The target was a bacterial MOSC domain-containing protein.

Target sequence: MNTETAAFVSAFATRAECDAALPYILDAPKDDVAIETLCFRPGYGERSFPERIQLSVARGIEGERWGVAPWLKLADGSGDPRIQVSILPKRIMDLCWRDRVNTPHPGDTMVADIDVTEDNMPVGTRLQIGSAVIEVSDKFNTACIKWKERYGGKSLRWLNHRPYRPLRLRGILCRVVQDGEIRATDRIRKQA

Starting binder: LFDDEKYTPAERRALSRKLALKAAARAAAGGGDDDDDDDDDDFDISDFSPEDQARMQSDSDYYD

The two are predicted to dock like this:
């Protein structure tokens, strides 16, 4: 990638662009959507995009970083199940991920064009995806310093703006409640 | 205004949507010409829980 190309696409999203996108973001589909991207993190800093992943209640995504090096742990040192699986709204990713040549994918398990707000998916909402079921946890997904480095500090601050917390702009974190397989061709569906 | 104790969860969700739409209208009306790009290094982490502040400052890999 040359410097001219990077400069052409390197402008980070501004606060005004983020705010202006809010009506569009909030208009996302509410249920039964395709998976845009299925992501697997085989090691530190790595991304792969497999056709399928295996989920278990006990181990989260089999072989994924949660099982090896979870960023949030229970008192006994084991991974906190509230963070086993994540979903990033596509409309947020498209707004913020401007330099796709020089910065990595955000690393979320799934990207999908779906409304993950508290209105649509209160804590405890269960989602059927392939043969697996996941449950929206009470762990708020904050954007971290890596987001600032890759996608800019203005969107980092915006994603974490406390008045917008119920909108869950950074996406949701879920626990596995039924073992199963998710394929990249599966759909995300709310359980009744 | 965003204190969970002050509002019920339903009221907080409704207020968040109202504030979001108001901010979007303001941005569309030209309030979005923006020196904001220069301010992001002074990000005020006090808006986050102590747990979230610790993670945001940690070397541990949130989404490495």
């Amino acid at each position: 990638m040359n410097t001219e190309t990077a400069a052409f696409v390197s402008a980070f999203a501004t606060r005004a662009e983020c705010d202006a996108a809010l009506p569009y973001i909030l208009d996302a589909p509410k249920d039964d959507v395709a998976i845009e991207t299925l992501c697997f993190r085989p090691g530190y800093g790595e991304r792969s995009f497999p056709e399928r992943i295996q989920l278990s209640v006990a181990r989260g995504i089999e072989g994924e970083r949660w099982g090896v090096a979870p960023w949030l742990k229970l008192a006994d040192g084991s991974g906190d199940p509230r963070i086993q699986v994540s979903i990033l709204p596509k409309r947020i990713m498209d707004l913020c991920w401007r330099d796709r040549v020089n910065t990595p994918h955000p690393g979320d398990t799934m990207v999908a064009d779906i409304d993950v707000t508290e209105d649509n998916m209160p804590v405890g909402t269960r989602l059927q995806i392939g043969s697996a079921v996941i449950e929206v946890s009470d762990k708020f997904n904050t954007a971290c310093i890596k987001w600032k480095e890759r996608y800019g500090g203005k969107s980092l601050r915006w994603l974490n703006h406390r008045p917008y917390r119920p909108l869950r702009l950074r996406g949701i974190l879920c626990r596995v409640v039924q073992d199963g397989e998710i394929r990249a061709t599966d759909r995300i569906r709310k359980q009744a | 205004l965003f204190d969970d104790e002050k509002y019920t969860p339903a009221e907080r969700r409704a207020l968040s949507r109202k504030l979001a739409l108001k901010a979007a209208a303001r941005a569309a009306a030209g309030g979005g010409d923006d020196d904001d790009d220069d301010d992001d290094d002074d990000f005020d982490i006090s808006d986050f829980s102590p747990e979230d502040q610790a993670r945001m400052q940690s070397d541990s890999d949130y989404y490495d």

All structures and binding changes described here were computed, not measured.

## Candidate 1: Ala27Lys and Asp38Asn

When Ala27Lys and Asp38Asn were applied to the binder, predicted binding fell sharply. Ala27, in the binder's first helix, had rested against target Ala16 and Ala20, while the binder's loop residue Asp38 only grazed target Lys154. The variant could not be placed reliably, so crowding by lysine was only a guess. The starting design remained the current lead.

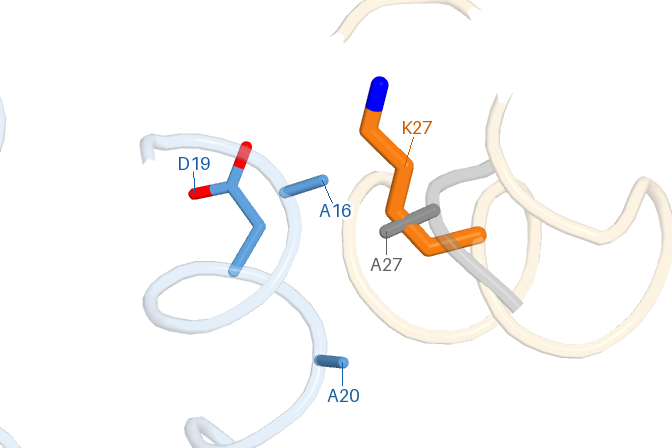
Ala27Lys beside target Ala16, Asp19 and Ala20, with the old side chain gray, the new one orange and target residues blue. These views use one predicted model apiece and draw its polar contacts as dashes; the text counts only contacts that most of the models share.

## Candidate 2: Arg12Tyr and Asp41Arg

The variant carrying Arg12Tyr and Asp41Arg had higher predicted affinity and became the current lead. In the first helix, Tyr12 kept arginine's contact with target Pro166, added Pro163 and hydrogen-bonded to the backbone of Arg162. Aromatic rings often sit well against prolines. In the binder's loop, Arg41 lay against target Arg157 despite their like charges. Either swap could have contributed.

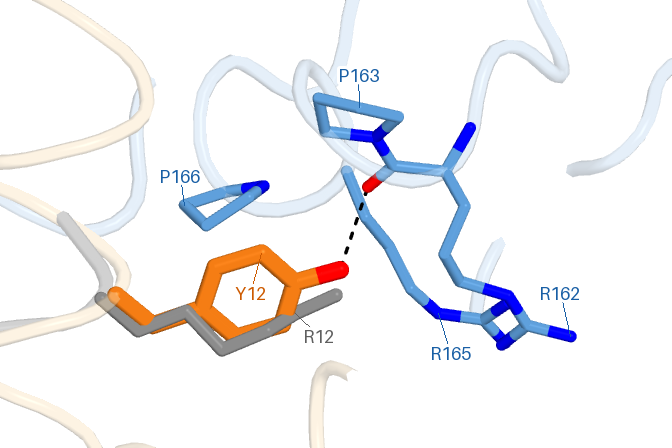
Arg12Tyr with target Arg162, Pro163, Arg165 and Pro166.

## Candidate 3: Arg55Gln and Asp59Gln

The prediction for Arg55Gln with Asp59Gln was an improvement, and both were carried forward. In the binder's second helix, Arg55 had sat near the positive target residues Lys139 and Arg165, and Asp59 had only brushed target Trp71.

Both glutamines packed against that tryptophan. Gln55 hydrogen-bonded to target Lys139, Thr142 and the Phe140 backbone, and Gln59 to target Asn141 and Thr142. Together they plausibly traded charge repulsion for a polar network.

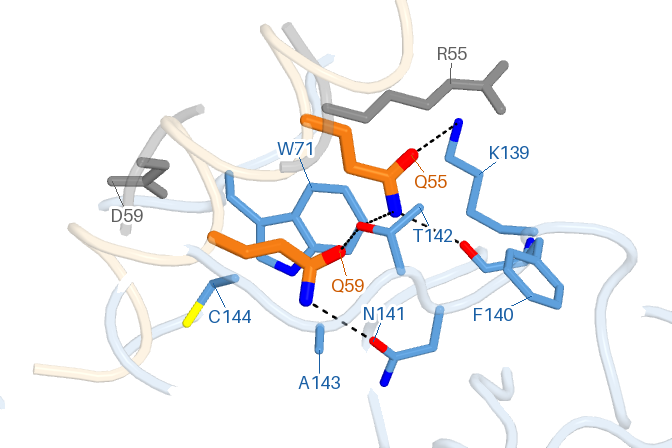
Arg55Gln and Asp59Gln with target Trp71 and Lys139 through Cys144.

## Candidate 4: Ile45Phe and Gln57Leu

With Ile45Phe and Gln57Leu applied, modelled binding stayed about flat, and neither was kept. Binder position 45, in the loop, still leaned on target Ile145, and position 57, in the second helix, still scarcely reached it. The new side chains apparently found little more to cover.

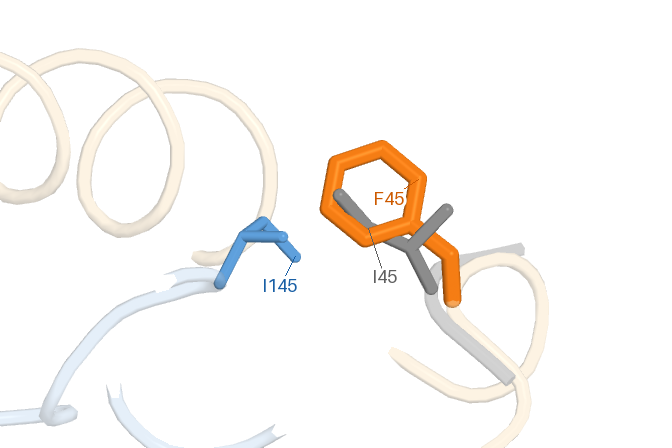
Ile45Phe beside target Ile145.

## Candidate 5: Tyr12Ile and Arg17Glu

The Tyr12Ile and Arg17Glu variant had far lower predicted affinity than the current lead. Ile12 touched target Pro163 and Leu167 but lost the hydrogen bond to Arg162. In the same helix, Arg17 had made a salt bridge with target Asp119 and a hydrogen bond with Thr117, whereas Glu17 held no lasting contact. An acid probably suited this acidic patch poorly, though the two effects could not be separated.

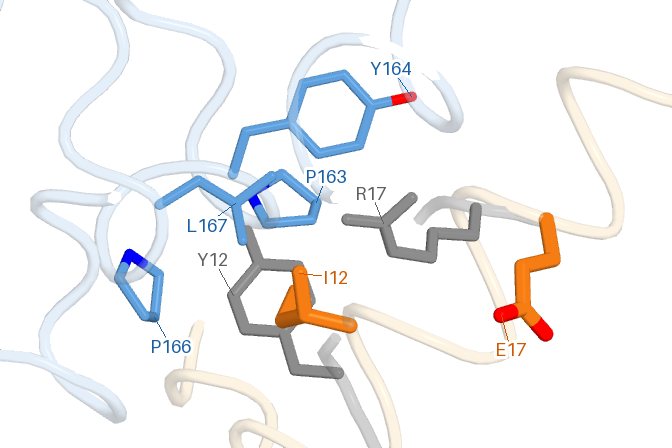
Tyr12Ile and Arg17Glu with target Pro163, Tyr164, Pro166 and Leu167, the old binder overlaid on the new pose.

## Candidate 6: Ala27Gly and Phe43Leu

For Ala27Gly with Phe43Leu, the computed result was a decline. Gly27 largely lost alanine's packing against target Ala16, Asp19 and Ala20, and glycine also tends to loosen helices. In the loop, Leu43 kept target Lys148 and Leu156 and added Arg157, but gave up Ile145 and Gly153. Shrinking either side chain may have hurt.

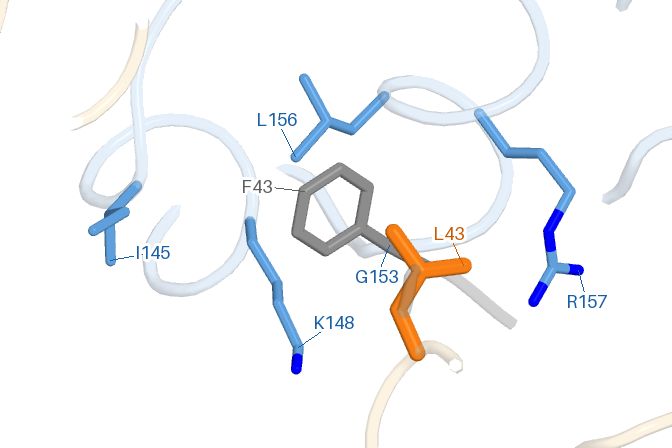
Phe43Leu among target Ile145, Lys148, Gly153, Leu156 and Arg157.

## Candidate 7: Tyr12Met and Ala24Thr

Applying Tyr12Met and Ala24Thr sent predicted binding far down. Met12 retained only target Pro166, losing Pro163 and the bond to Arg162. Thr24 kept alanine's contact with target Pro23 and bonded to the Asp19 backbone, but binder Leu21 came away from that proline. The new hydrogen bond seemingly could not offset these losses.

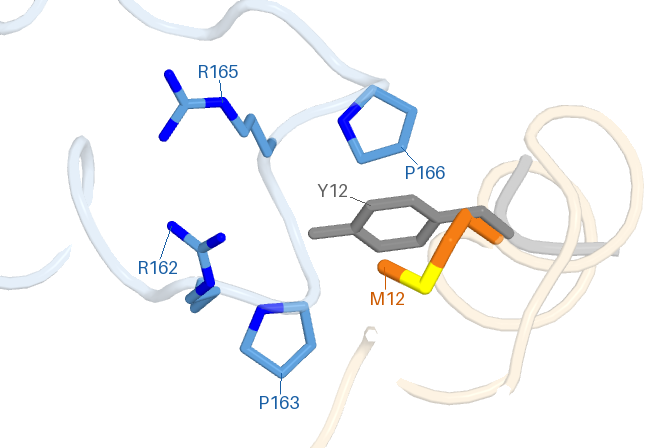
Tyr12Met with target Arg162, Pro163, Arg165 and Pro166.

## Candidate 8: Tyr12Trp and Asp64Leu

The variant with Tyr12Trp and Asp64Leu roughly matched the current lead in predicted affinity and was not adopted. Trp12 preserved the bond to target Arg162's backbone and added one to Pro163's, suggesting that this position suited an aromatic hydrogen-bond donor. At the binder's tail, Leu64 gave up a salt bridge with target Arg65 but gained packing against Lys146, perhaps an even trade.

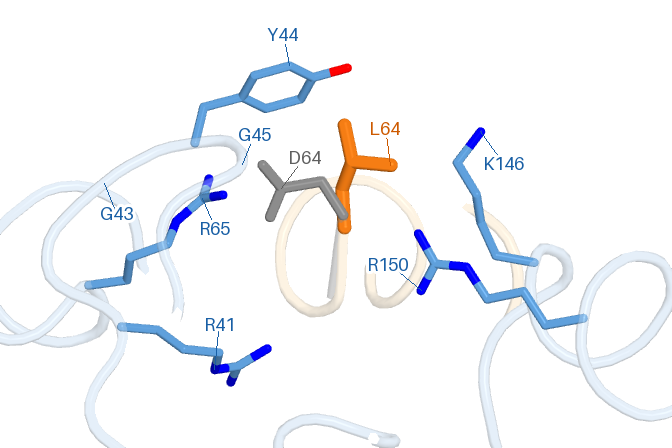
Asp64Leu with target residues including Tyr44, Arg65, Lys146 and Arg150.

## Candidate 9: Asp39Glu

The prediction for Asp39Glu showed no real departure from the current lead, which stood. This loop residue kept its backbone hydrogen bond to target Arg15, adding a salt bridge there and a backbone bond to target Arg157. Binder Ile45 lost its packing, but the contacts did not clearly explain the tie.

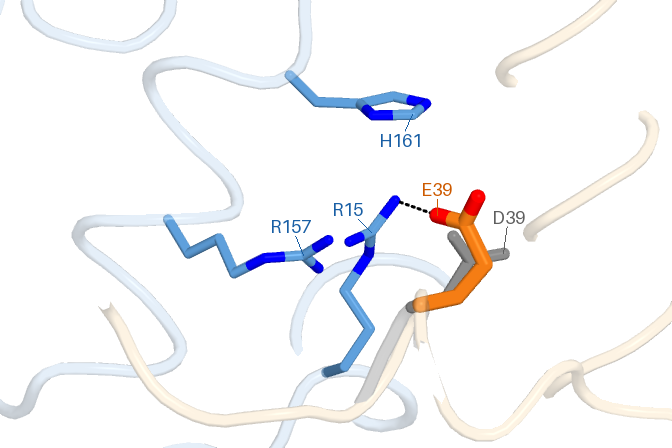
Asp39Glu near target Arg15, Arg157 and His161.

## Candidate 10: Asp4Tyr and Ala24Phe

When Asp4Tyr and Ala24Phe went in, expected binding went down. In the binder's opening loop, Tyr4 still touched target Arg162 but could not replace aspartate's salt bridge. Phe24 reached target Ala20 as well as Pro23, while binder Leu21 again lost Pro23. Both larger residues tried at position 24 may thus have displaced a neighbor, though neither was tested alone.

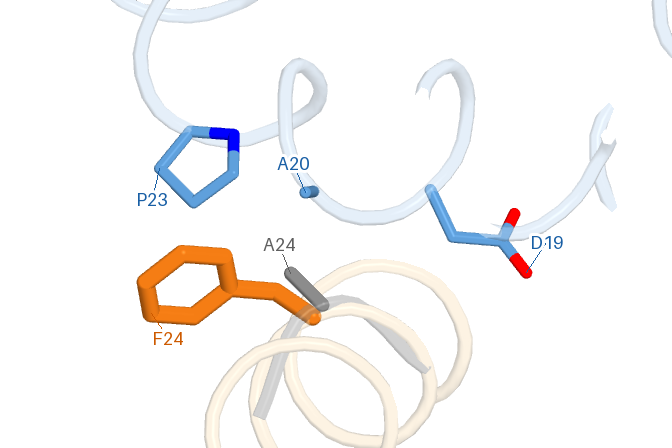
Ala24Phe beside target Asp19, Ala20 and Pro23.

## Candidate 11: Ala23Val and Arg41Ala

The Ala23Val and Arg41Ala variant dropped steeply in modelled affinity. Val23 met target Asp19 as alanine had, while Ala41 lost arginine's contact with target Arg157. Nearby binder residues Ala27, Asp40 and Asp42 also shed contacts. Extra bulk in the helix, a looser loop or both could have been responsible.

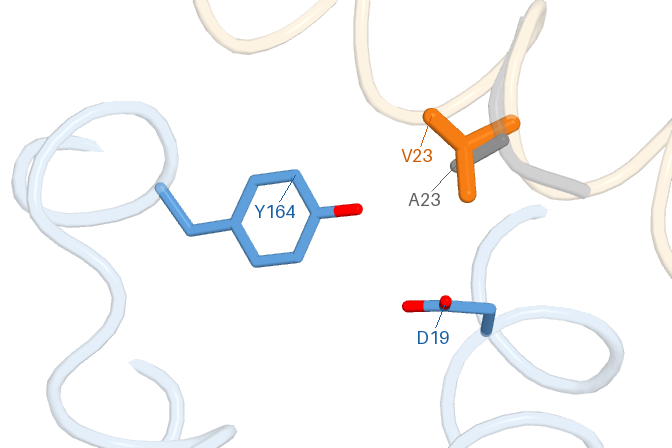
Ala23Val with target Asp19 and Tyr164.

## Candidate 12: Phe2Ile and Phe48Arg

For Phe2Ile with Phe48Arg, both in binder loops, the forecast was weaker binding. Ile2 kept target Pro163 but lost Arg162. Arg48 gave up phenylalanine's packing against target Asn160 and brought a positive charge near Arg157. Lost ring contacts and repulsion were both plausible causes.

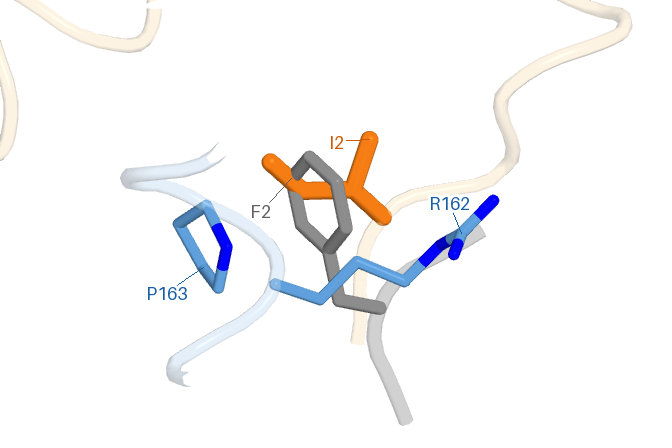
Phe2Ile beside target Arg162 and Pro163.

## Candidate 13: Met56Phe

With Met56Phe alone, predicted binding rose, making this the current lead. From the second helix, methionine had touched target Thr142 and Ile145. Phenylalanine kept both and added Cys144 and Asn160, while binder Gln59 gained a hydrogen bond to target Thr142's backbone. The broad, rigid ring probably filled this spot more completely.

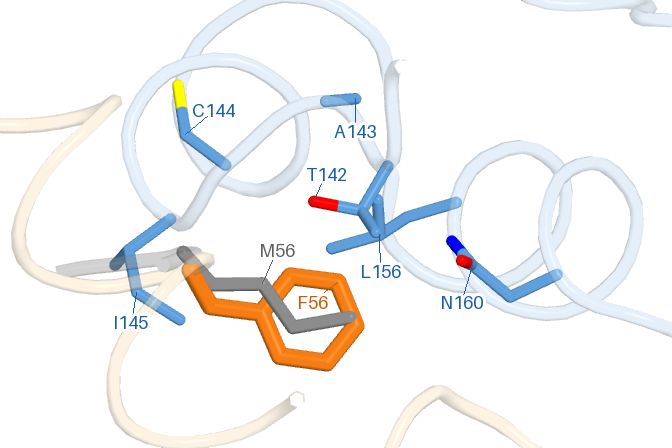
Met56Phe among target Thr142 through Ile145, Leu156 and Asn160.

## Candidate 14: Glu5Ser

The Glu5Ser variant was about level with the current lead in computed affinity and was set aside. Neither side chain made a lasting target contact from the opening loop, which likely explained the indifference.

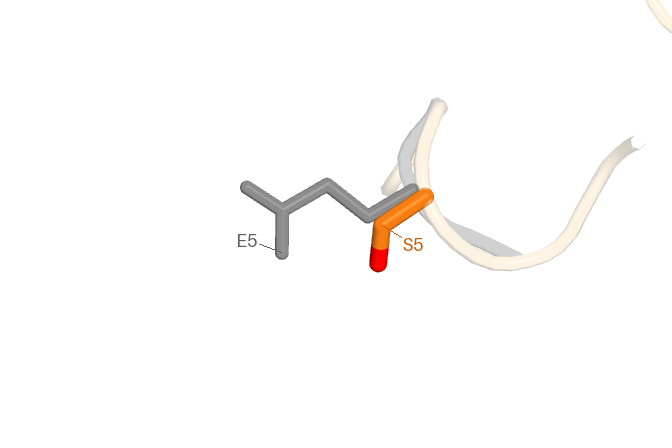
Glu5Ser, with no target residue near enough to draw.

## Candidate 15: Phe56Val and Ser60Phe

The prediction for Phe56Val with Ser60Phe was a large decline. Val56 no longer reached target Thr142 or Asn160. One helical turn along, Ser60 had hydrogen-bonded to the backbone of target Ile145 and Lys146, whereas Phe60, lacking a hydroxyl, merely lay against them. Either loss might have driven the result.

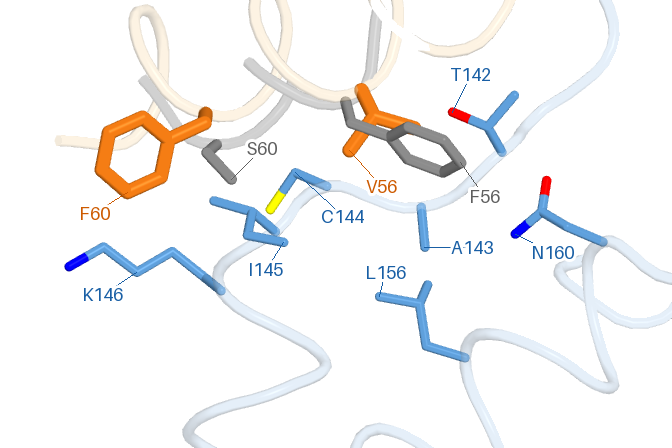
Phe56Val and Ser60Phe with target Thr142 through Lys146, Leu156 and Asn160.

## Candidate 16: Asp39Pro

Once Asp39Pro was applied, modelled binding fell far below the current lead's. Aspartate had only skimmed target Arg15 and Arg157 in that design, and proline engaged both. Yet binder Phe2 and Asp4 lost contacts around target Arg162. Since glutamate had been tolerated here, proline's constrained backbone may have reshaped the loop and shifted the binder.

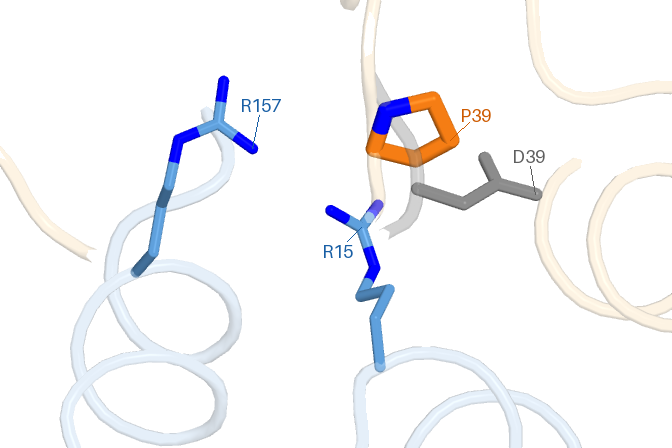
Asp39Pro with target Arg15 and Arg157.

## The final design

Candidate 13 was the best overall, with far better predicted binding than the start. It carried Arg12Tyr, Asp41Arg, Arg55Gln, Met56Phe and Asp59Gln.

Final binder: LFDDEKYTPAEYRALSRKLALKAAARAAAGGGDDDDDDDDRDFDISDFSPEDQAQFQSQSDYYD

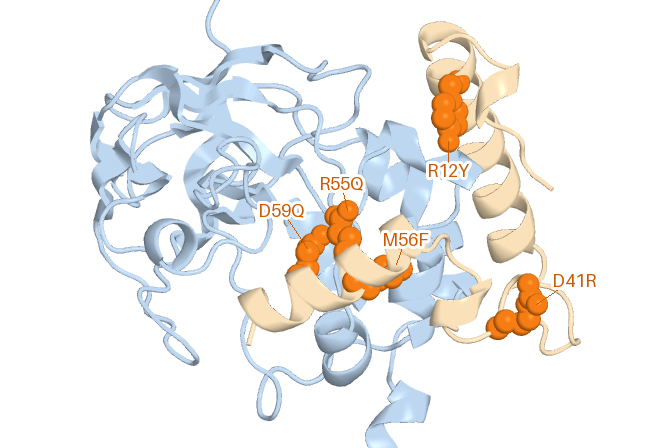
The final complex, with the target pale blue, the binder pale orange and the changed side chains as orange spheres.

## What this target wants

On the binder's first helix, the predictions favored an aromatic hydrogen-bond donor at position 12, facing target Arg162 through Pro166, and arginine at 17, facing target Asp115 and Asp119. Alanine fared best at binder positions 23, 24 and 27, close against a target helix.

On the second helix, they favored glutamines at 55 and 59, phenylalanine at 56 and serine at 60, together gripping target Lys139 through Lys146. In the binder's loops, they favored phenylalanines at 2, 43 and 48, aspartate at 4 and arginine at 41. Only Met56Phe was isolated as a gain, so the other preferences were inferred from paired swaps.

The predictions argued against proline at binder position 39 and, more tentatively, against bulk at 23, 24 or 27, an acid at 17, positive charge at 48 or 55, and replacing interface rings with aliphatic side chains.